The target is a bifunctional nuclease family protein from Candidatus Thermoplasmatota.

Target sequence: MNEEKEFVRMEIYPGYYGDESFSEIILVGEDMVLPIYVTRWQAESIMNGLEGNAPSRPMTHDIFIKAINLMGGSIKKVVIDELHGGVFMAKMYIEHYRNKKAEEIVMDARPSDCIALAAREGCPIYVAREVLMEAGKDKEGMGIKDF

Starting minibinder sequence: MSDAEKFLEIVREVLEDLKEFIEELEEKGLSESPVYKAAKAILKKGNNLVEKLIEMDEDDDADEDEIEEILEETWKTAMQARRAASRGRQALRR

Predicted complex (target, then binder):
């Protein structure tokens, strides 16, 4: 049997930690978490999407979702599938209808953008188990045992 | 898989998932919610559009421009269904 990547469904933990330079957002699974370092603005966008806030002005991620939808697309899922040199690699999977054909587009994107878009779209976030095993942490050890 | 088969496979899968979400809401006693009402309307519209496509495929005289218009509306409705199910389940997990 060919070896295929195993993926774990993860959820966005509400809230983030850090300062004006760097912020930490947390993805939470059943028994492990994945901390991801992002800028303060990226963390704010993720939380706004998660909370469903209607901000006083549109954010870039809100405009992106609207643009995809207007062009006949929808984000099916996002994945964090590789960790290379300390950098997480992410992809978003978009299904769209164009030229009488239903197609899937797979786009490379920053994890922060994928997560911010997933927070808005409500689509699943998956993390490759090998990434989770390398960079994940025990959920209880992070003090998130009840989430 | 032909383009037509892939199109219908995706649309039917998305509509079936929305149907499952609707059933989940019913099991939780949420049949009065705005989310439930919106989901039901989307599912009904999607099912009607799929039936219309099947009728048009069987009609040798069907207008190609009308067929394309219905295909685009069917896809749009399916994508609305996906978002309704995805966002609805996300809200329930909170």
């Amino acid at each position: 049997m060919n070896e295929e990547k195993e993926f774990v469904r993860m959820e966005i933990y509400p809230g983030y930690y850090g300062d004006e330079s760097f912020s930490e957002i947390i993805l939470v699974g059943e028994d492990m978490v994945l901390p991801i370092y992002v800028t303060r603005w990226q963390a704010e966008s993720i939380m706004n999407g998660l909370e469903g806030n209607a901000p006083s002005r549109p954010m870039t991620h809100d405009i992106f979702i609207k643009a995809i939808n207007l062009m006949g697309g929808s984000i099916k899922k996002v994945v964090i599938d590789e960790l290379h040199g300390g950098v997480f690699m992410a992809k978003m999977y978009i299904e769209h209808y164009r030229n009488k054909k239903a197609e899937e587009i797979v786009m490379d994107a920053r994890p922060s953008d994928c997560i911010a878009l997933a927070a808005r779209e409500g689509c699943p976030i998956y993390v490759a188990r090998e990434v989770l095993m390398e960079a994940g942490k025990d959920k209880e050890g992070m003090g998130i045992k009840d989430f | 898989m032909s383009d037509a088969e892939k199109f219908l496979e995706i649309v039917r899968e998305v509509l079936e998932d929305l149907k499952e979400f609707i059933e989940e809401l019913e099991e939780k006693g949420l049949s009065e919610s705005p989310v439930y009402k919106a989901a039901k309307a989307i599912l009904k519209k999607g099912n009607n559009l799929v039936e219309k496509l099947i009728e048009m495929d069987e009609d040798d005289d069907a207008d190609e421009d009308e067929i394309e218009e219905i295909l685009e509306e069917t896809w749009k409705t399916a994508m609305q269904a996906r978002r309704a199910a995805s966002r609805g389940r996300q809200a329930l997990r909170r």

All structures and effects on binding described here are predicted by computation, and none has been measured.

The first mutant combines Phe7Leu in the binder's first helix with Glu72Gln and Ser86Asn in its third, and is predicted to be very helpful. Leu7 and Gln72 still rest against target Tyr97, which binder Glu68 now also reaches, although Leu7 gives up the phenylalanine's contact with target Ala102. Asn86 extends along a target loop, touching Cys123 as well as Gly122. A closer fit at either patch could explain the gain. All three changes are carried forward.

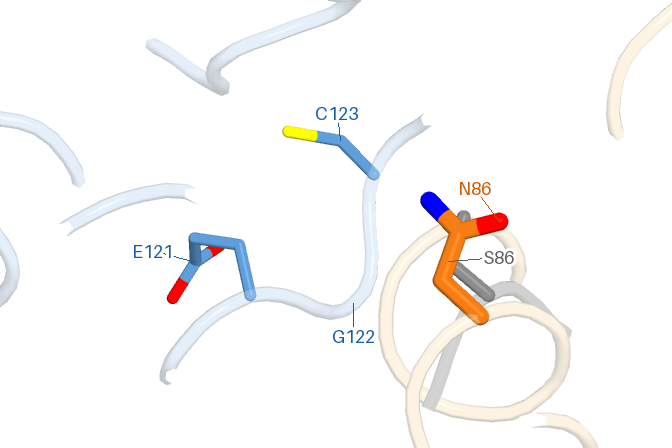
Ser86Asn beside target Glu121, Gly122 and Cys123, with the old side chain in gray, the new one in orange and target residues in blue. In every panel, a dashed line is a polar contact in that particular model; only those that persist from model to model count as bonds in the text.

Asp3Gln, Glu68Trp and Gln72Val together are predicted to be very harmful. Gln3 settles against target Lys100 and Lys101, but Trp68 lacks the glutamate's hydrogen bond to target Tyr97, and the shorter Val72 only grazes that ring. Losing polar partners around the tyrosine, and a negative charge near the lysines, may outweigh the added contact.

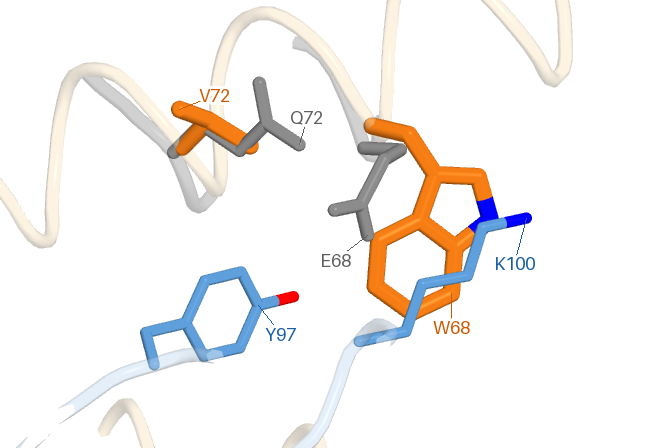
Glu68Trp and Gln72Val near target Tyr97 and Lys100.

The next mutant carries Ile10Tyr, Leu71Lys and Gln90Asn, and it is expected to be strongly harmful. Tyr10 adds a hydrogen bond to target Glu95, while binder Leu7 loses contact with target Tyr97, perhaps displaced by the bulkier neighbor. Lys71, like the leucine, hardly reaches Tyr97. The shorter Asn90 moves its hydrogen bond from the target backbone at Ala119 to Gly122.

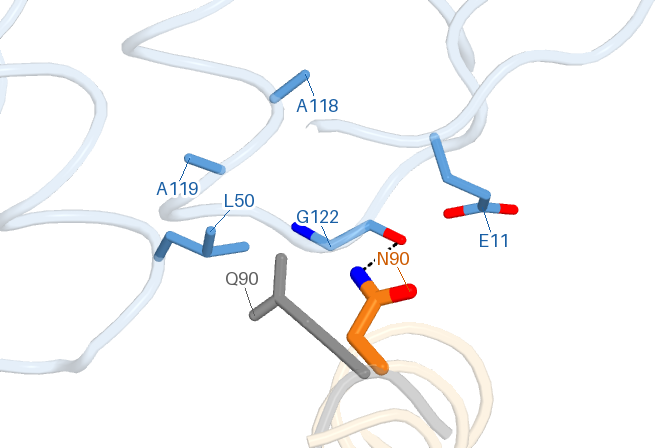
Gln90Asn with target Leu50, Ala118, Ala119 and Gly122.

Leu71Lys alone is predicted to be helpful. Here the lysine lies against target Tyr97, plausibly because its long, flexible chain can reach the ring while keeping its charge in water. Target Ala102 now touches binder Lys6 in place of Trp75. The previous mutant's loss therefore probably arose from Ile10Tyr, Gln90Asn or both. Lys71 joins the best design so far.

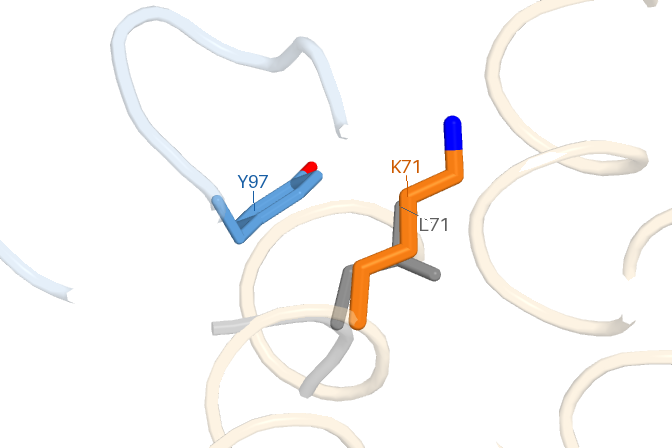
Leu71Lys beside target Tyr97.

Asp3Asn, near the start of the first helix, is predicted to be harmless, with no real gain or loss. The aspartate only brushes target Lys100 and Lys101, whereas the neutral asparagine rests on Lys101. Neither the charge nor the new contact seems to matter much at this edge, and Asp3 stays.

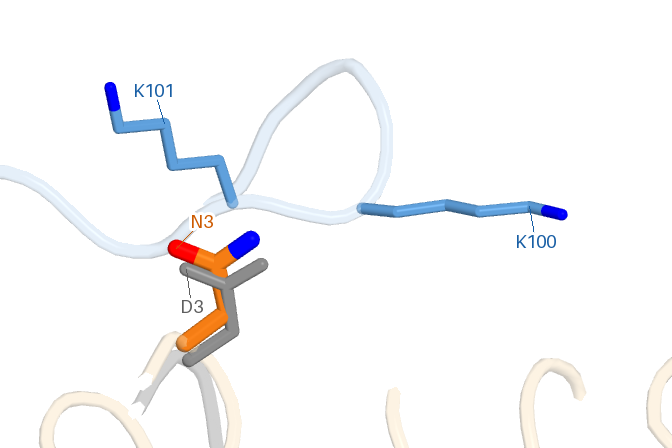
Asp3Asn near target Lys100 and Lys101.

A mutant with Ile10Leu, Arg93Lys and Arg94Ser is computed to be harmful. Leu10 keeps the contact with target Glu95, and Ser94 gives up only a glancing one with target Glu51. Lys93 still touches target Glu11 but lacks the arginine's salt bridge, a possible cause of the decline even though it also escapes the nearby positive charge of target Arg9.

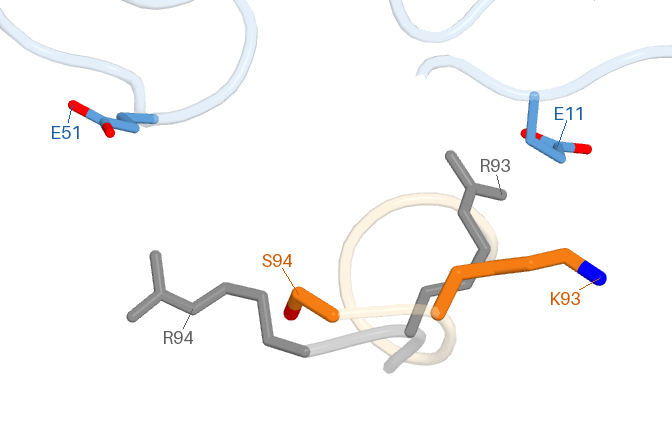
Arg93Lys and Arg94Ser with target Glu11 and Glu51.

On its own, Gln90Tyr is predicted to be harmful. The glutamine, near the end of the third helix, hydrogen-bonds to the target backbone at Ala119. The tyrosine instead lies on target Leu50 and bonds to its backbone, while binder Arg87 loses contact with target Glu121. The larger ring apparently finds a poorer substitute for the original attachment.

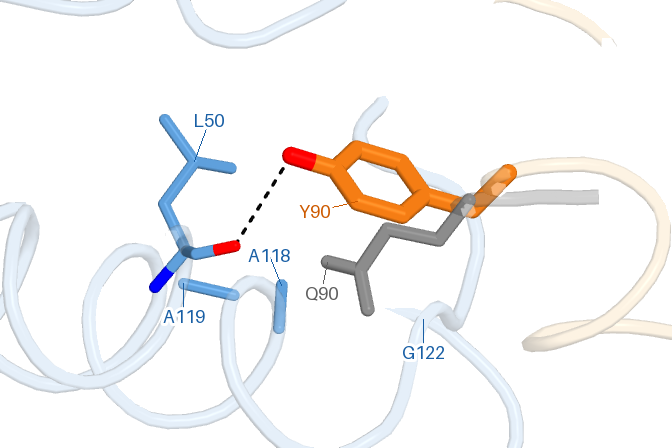
Gln90Tyr among target Leu50, Ala118, Ala119 and Gly122.

Combining Glu68Asp, Trp75Phe and Arg83Asn is predicted to be very harmful. Asp68 falls short of target Tyr97. Phe75 still covers the target strand from Glu95 to Tyr97, but has no ring NH to bond to the backbone of target Gly72. Asn83 loses the salt bridge to target Glu121, which binder Arg87 takes over while releasing the backbone of target Arg120. Any of these losses could contribute.

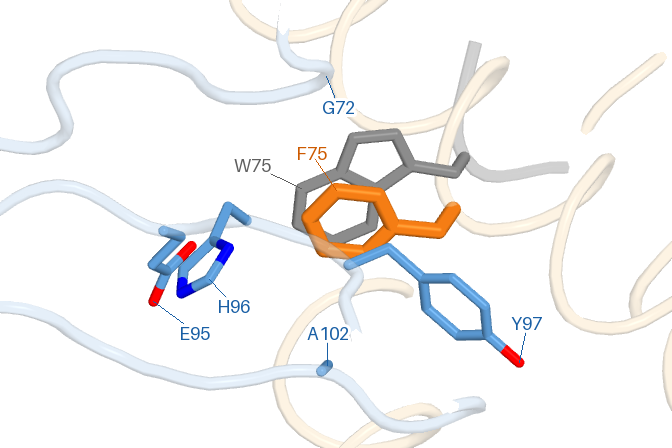
Trp75Phe with target Gly72, Glu95, His96, Tyr97 and Ala102.

Glu68Lys, Met79Leu and Gln90Met also make a mutant that is expected to be very harmful. Lys68 loses the hydrogen bond to target Tyr97 and puts a positive charge near target Lys100. The branched Leu79 makes only faint contact with target Ser74, where methionine fitted closely. Met90 touches target Ala119 and Gly122 but cannot donate the glutamine's hydrogen bond.

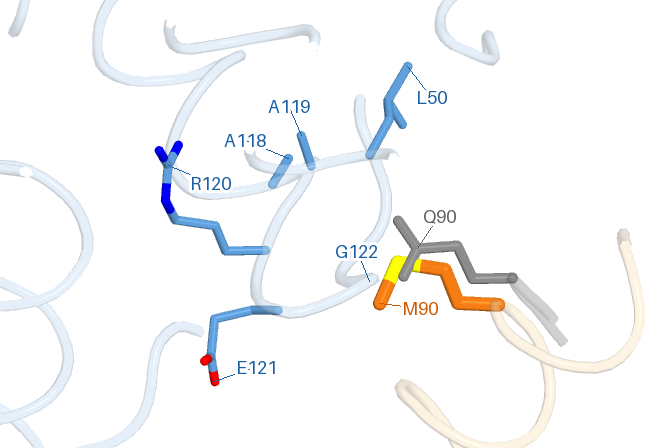
Gln90Met near target Leu50 and the stretch from Ala118 to Gly122.

With Ile10Val, Met79Leu and Gln90Arg, the predicted effect is strongly harmful. Val10 still meets target Glu95, and Leu79 again sits loosely by target Ser74. Arg90 bonds to the target backbone at both Ala119 and Arg120, but binder Arg87 slips off target Glu121. Met79Leu is shared with the previous mutant, which makes it a suspect without isolating its effect.

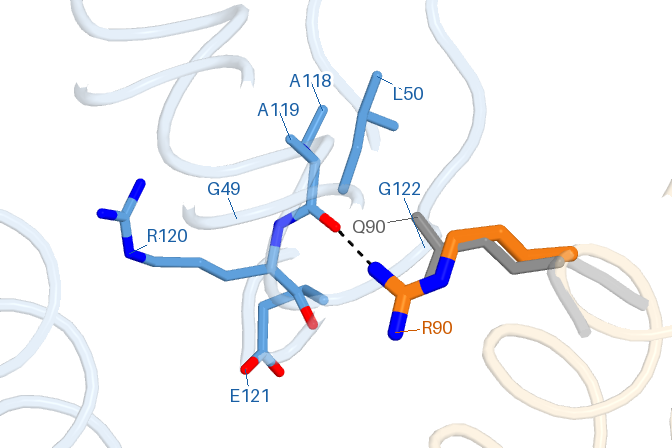
Gln90Arg near target Gly49, Leu50 and the stretch from Ala118 to Gly122.

The combination of Lys6Leu, Glu13Asp and Asn86Ser is predicted to be very harmful. Leu6 retains the contact with target Ala102, and Asp13 withdraws from the like charge of target Glu95, so neither shows an obvious cost. Ser86, the starting residue, bonds to the backbone of target Gly122 but no longer reaches Cys123, and binder Arg87 loses target Glu121. This is consistent with a preference for asparagine at this loop.

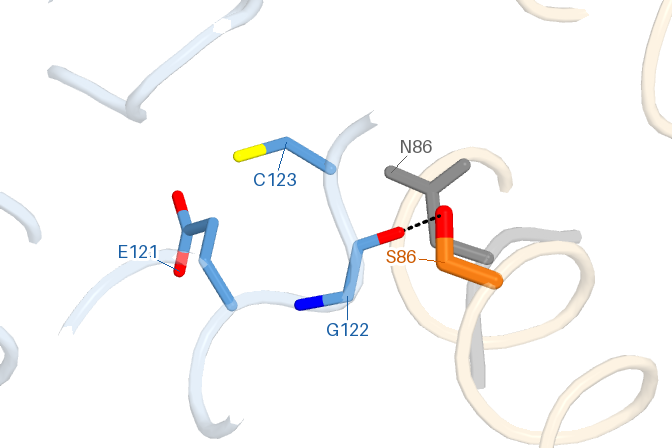
Asn86Ser beside target Glu121, Gly122 and Cys123.

Asp3Glu, Leu7Ala and Met79Phe are together computed to be severely harmful. Glu3 makes no lasting contact, and Ala7 is too small to reach target Tyr97. Phe79 spreads over target Gly72 to Ser74, Glu95 and His96, yet binder Trp75 loses its bond to Gly72 and binder Ile10 leaves Glu95. The ring may crowd its neighbors out of place.

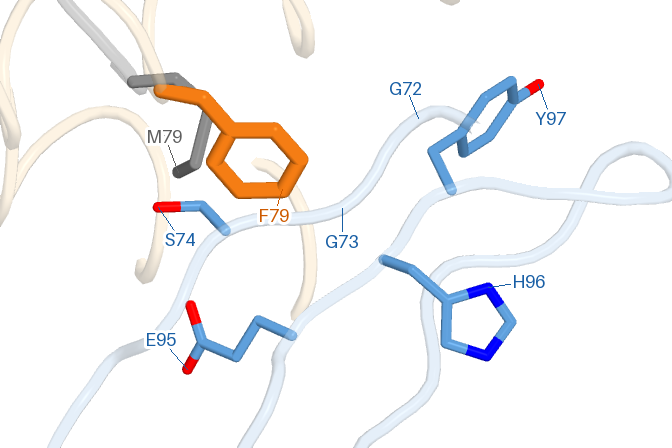
Met79Phe between target Gly72 to Ser74 and Glu95 to Tyr97.

The mutant bearing Lys71Leu, Arg87Lys and Arg93Lys is predicted to be harmful. Leu71 pulls back from target Tyr97, undoing an earlier gain, which may be explanation enough. Lys87 keeps the bond to the backbone of target Arg120 and adds one to Ala119. Lys93 preserves the salt bridge to target Glu11 this time, so lysine can make that pairing.

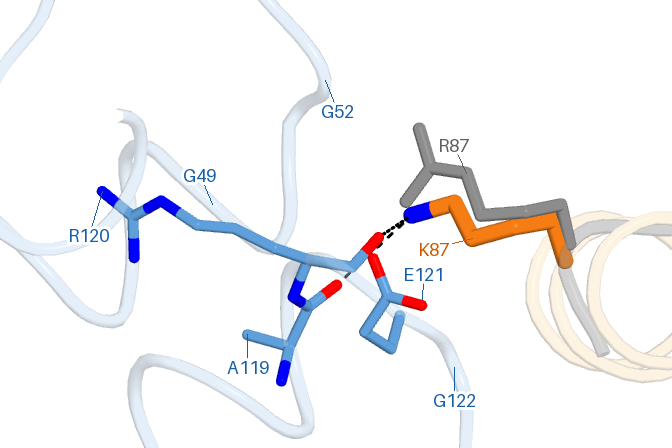
Arg87Lys near target Gly49, Gly52 and the stretch from Ala119 to Gly122.

Arg82His, Arg83Gln and Arg87Met in one mutant are predicted to be extremely harmful. No reliable bound arrangement emerges, so the new contacts are unknown. In the best design so far, Arg82 pairs with target Glu95, bonds to Ser74 and lies against Lys76, while Arg83 pairs with target Glu121 and Arg87 bonds to the backbone of target Arg120. Removing these long, positive side chains probably strips the third helix of its hold on the target's acidic groups.

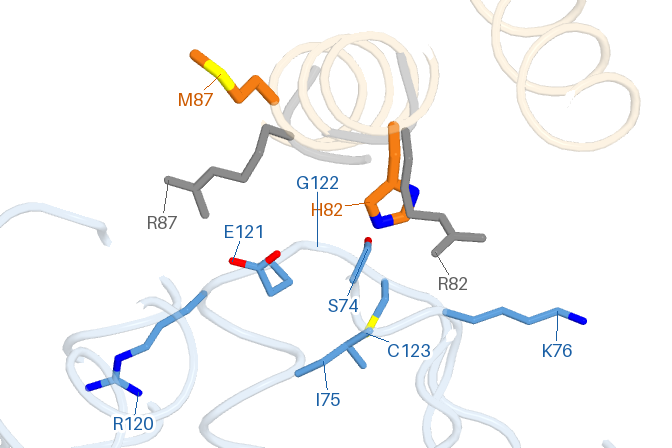
Arg82His and Arg87Met, laid onto the earlier design's pose, near target Ser74 to Lys76 and Arg120 to Cys123.

For Lys6Phe, Leu7His and Met79Glu, the prediction is likewise very harmful, and the binder cannot be placed with confidence. The original residues rest on target Ala102, Tyr97 and Ser74, respectively. Histidine makes a greasy contact more polar, and Glu79 could bring an unwelcome negative charge near target Glu95, but without a dependable structure these explanations are tentative.

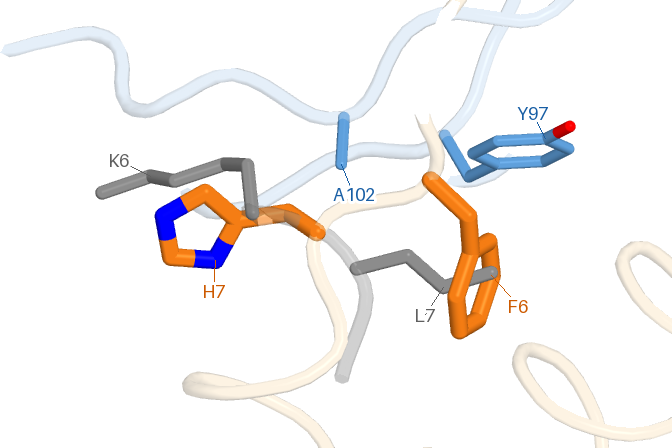
Leu7His and Lys6Phe, laid onto the earlier design's pose, near target Tyr97 and Ala102.

The best design overall is the fourth mutant, which carries Phe7Leu, Leu71Lys, Glu72Gln and Ser86Asn. It is predicted to bind far better than the starting design, with a confidently modelled interface.

Final sequence: MSDAEKLLEIVREVLEDLKEFIEELEEKGLSESPVYKAAKAILKKGNNLVEKLIEMDEDDDADEDEIEEIKQETWKTAMQARRAANRGRQALRR

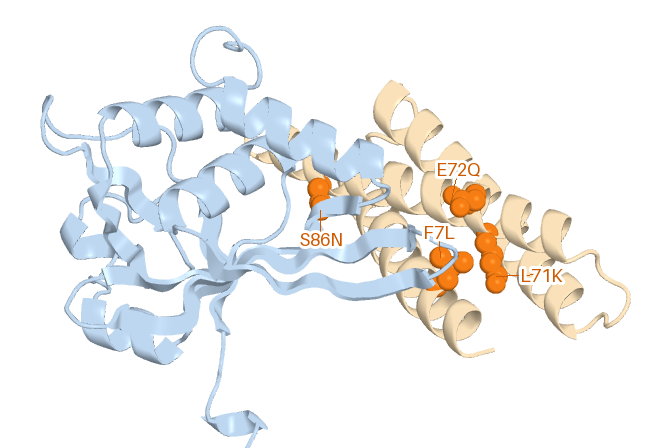
The final complex, with the target in pale blue, the binder in pale orange and side chains that differ from the start as orange spheres.

The predictions favor a binder that surrounds target Tyr97, using a medium-sized hydrophobic residue at position 7 (Leu), a hydrogen-bonding acid at 68 (Glu) and long polar side chains at 71 and 72 (Lys and Gln). Nearby, binder Trp75 covers the target strand and bonds to the Gly72 backbone, Ile10 rests on target Glu95, and the flexible Met79 fits against target Ser74. Along the third helix, they favor positive residues at 82, 83 and 93, facing target Glu95, Glu121 and Glu11. The target stretch from Ala119 to Cys123 is best met by polar side chains of suitable reach: binder Asn86, Arg87 and Gln90. Binder position 3 tolerates losing its charge.

The predictions argue against shortening the residues around target Tyr97, reversing the charge at binder position 68, placing aromatic rings at 10, 79 or 90, and removing the third helix's arginines together. Only Leu71Lys, Asp3Asn and Gln90Tyr are tested singly, so the other preferences are inferred from combined changes. Throughout, a new contact seldom appears to make up for disturbing an established one.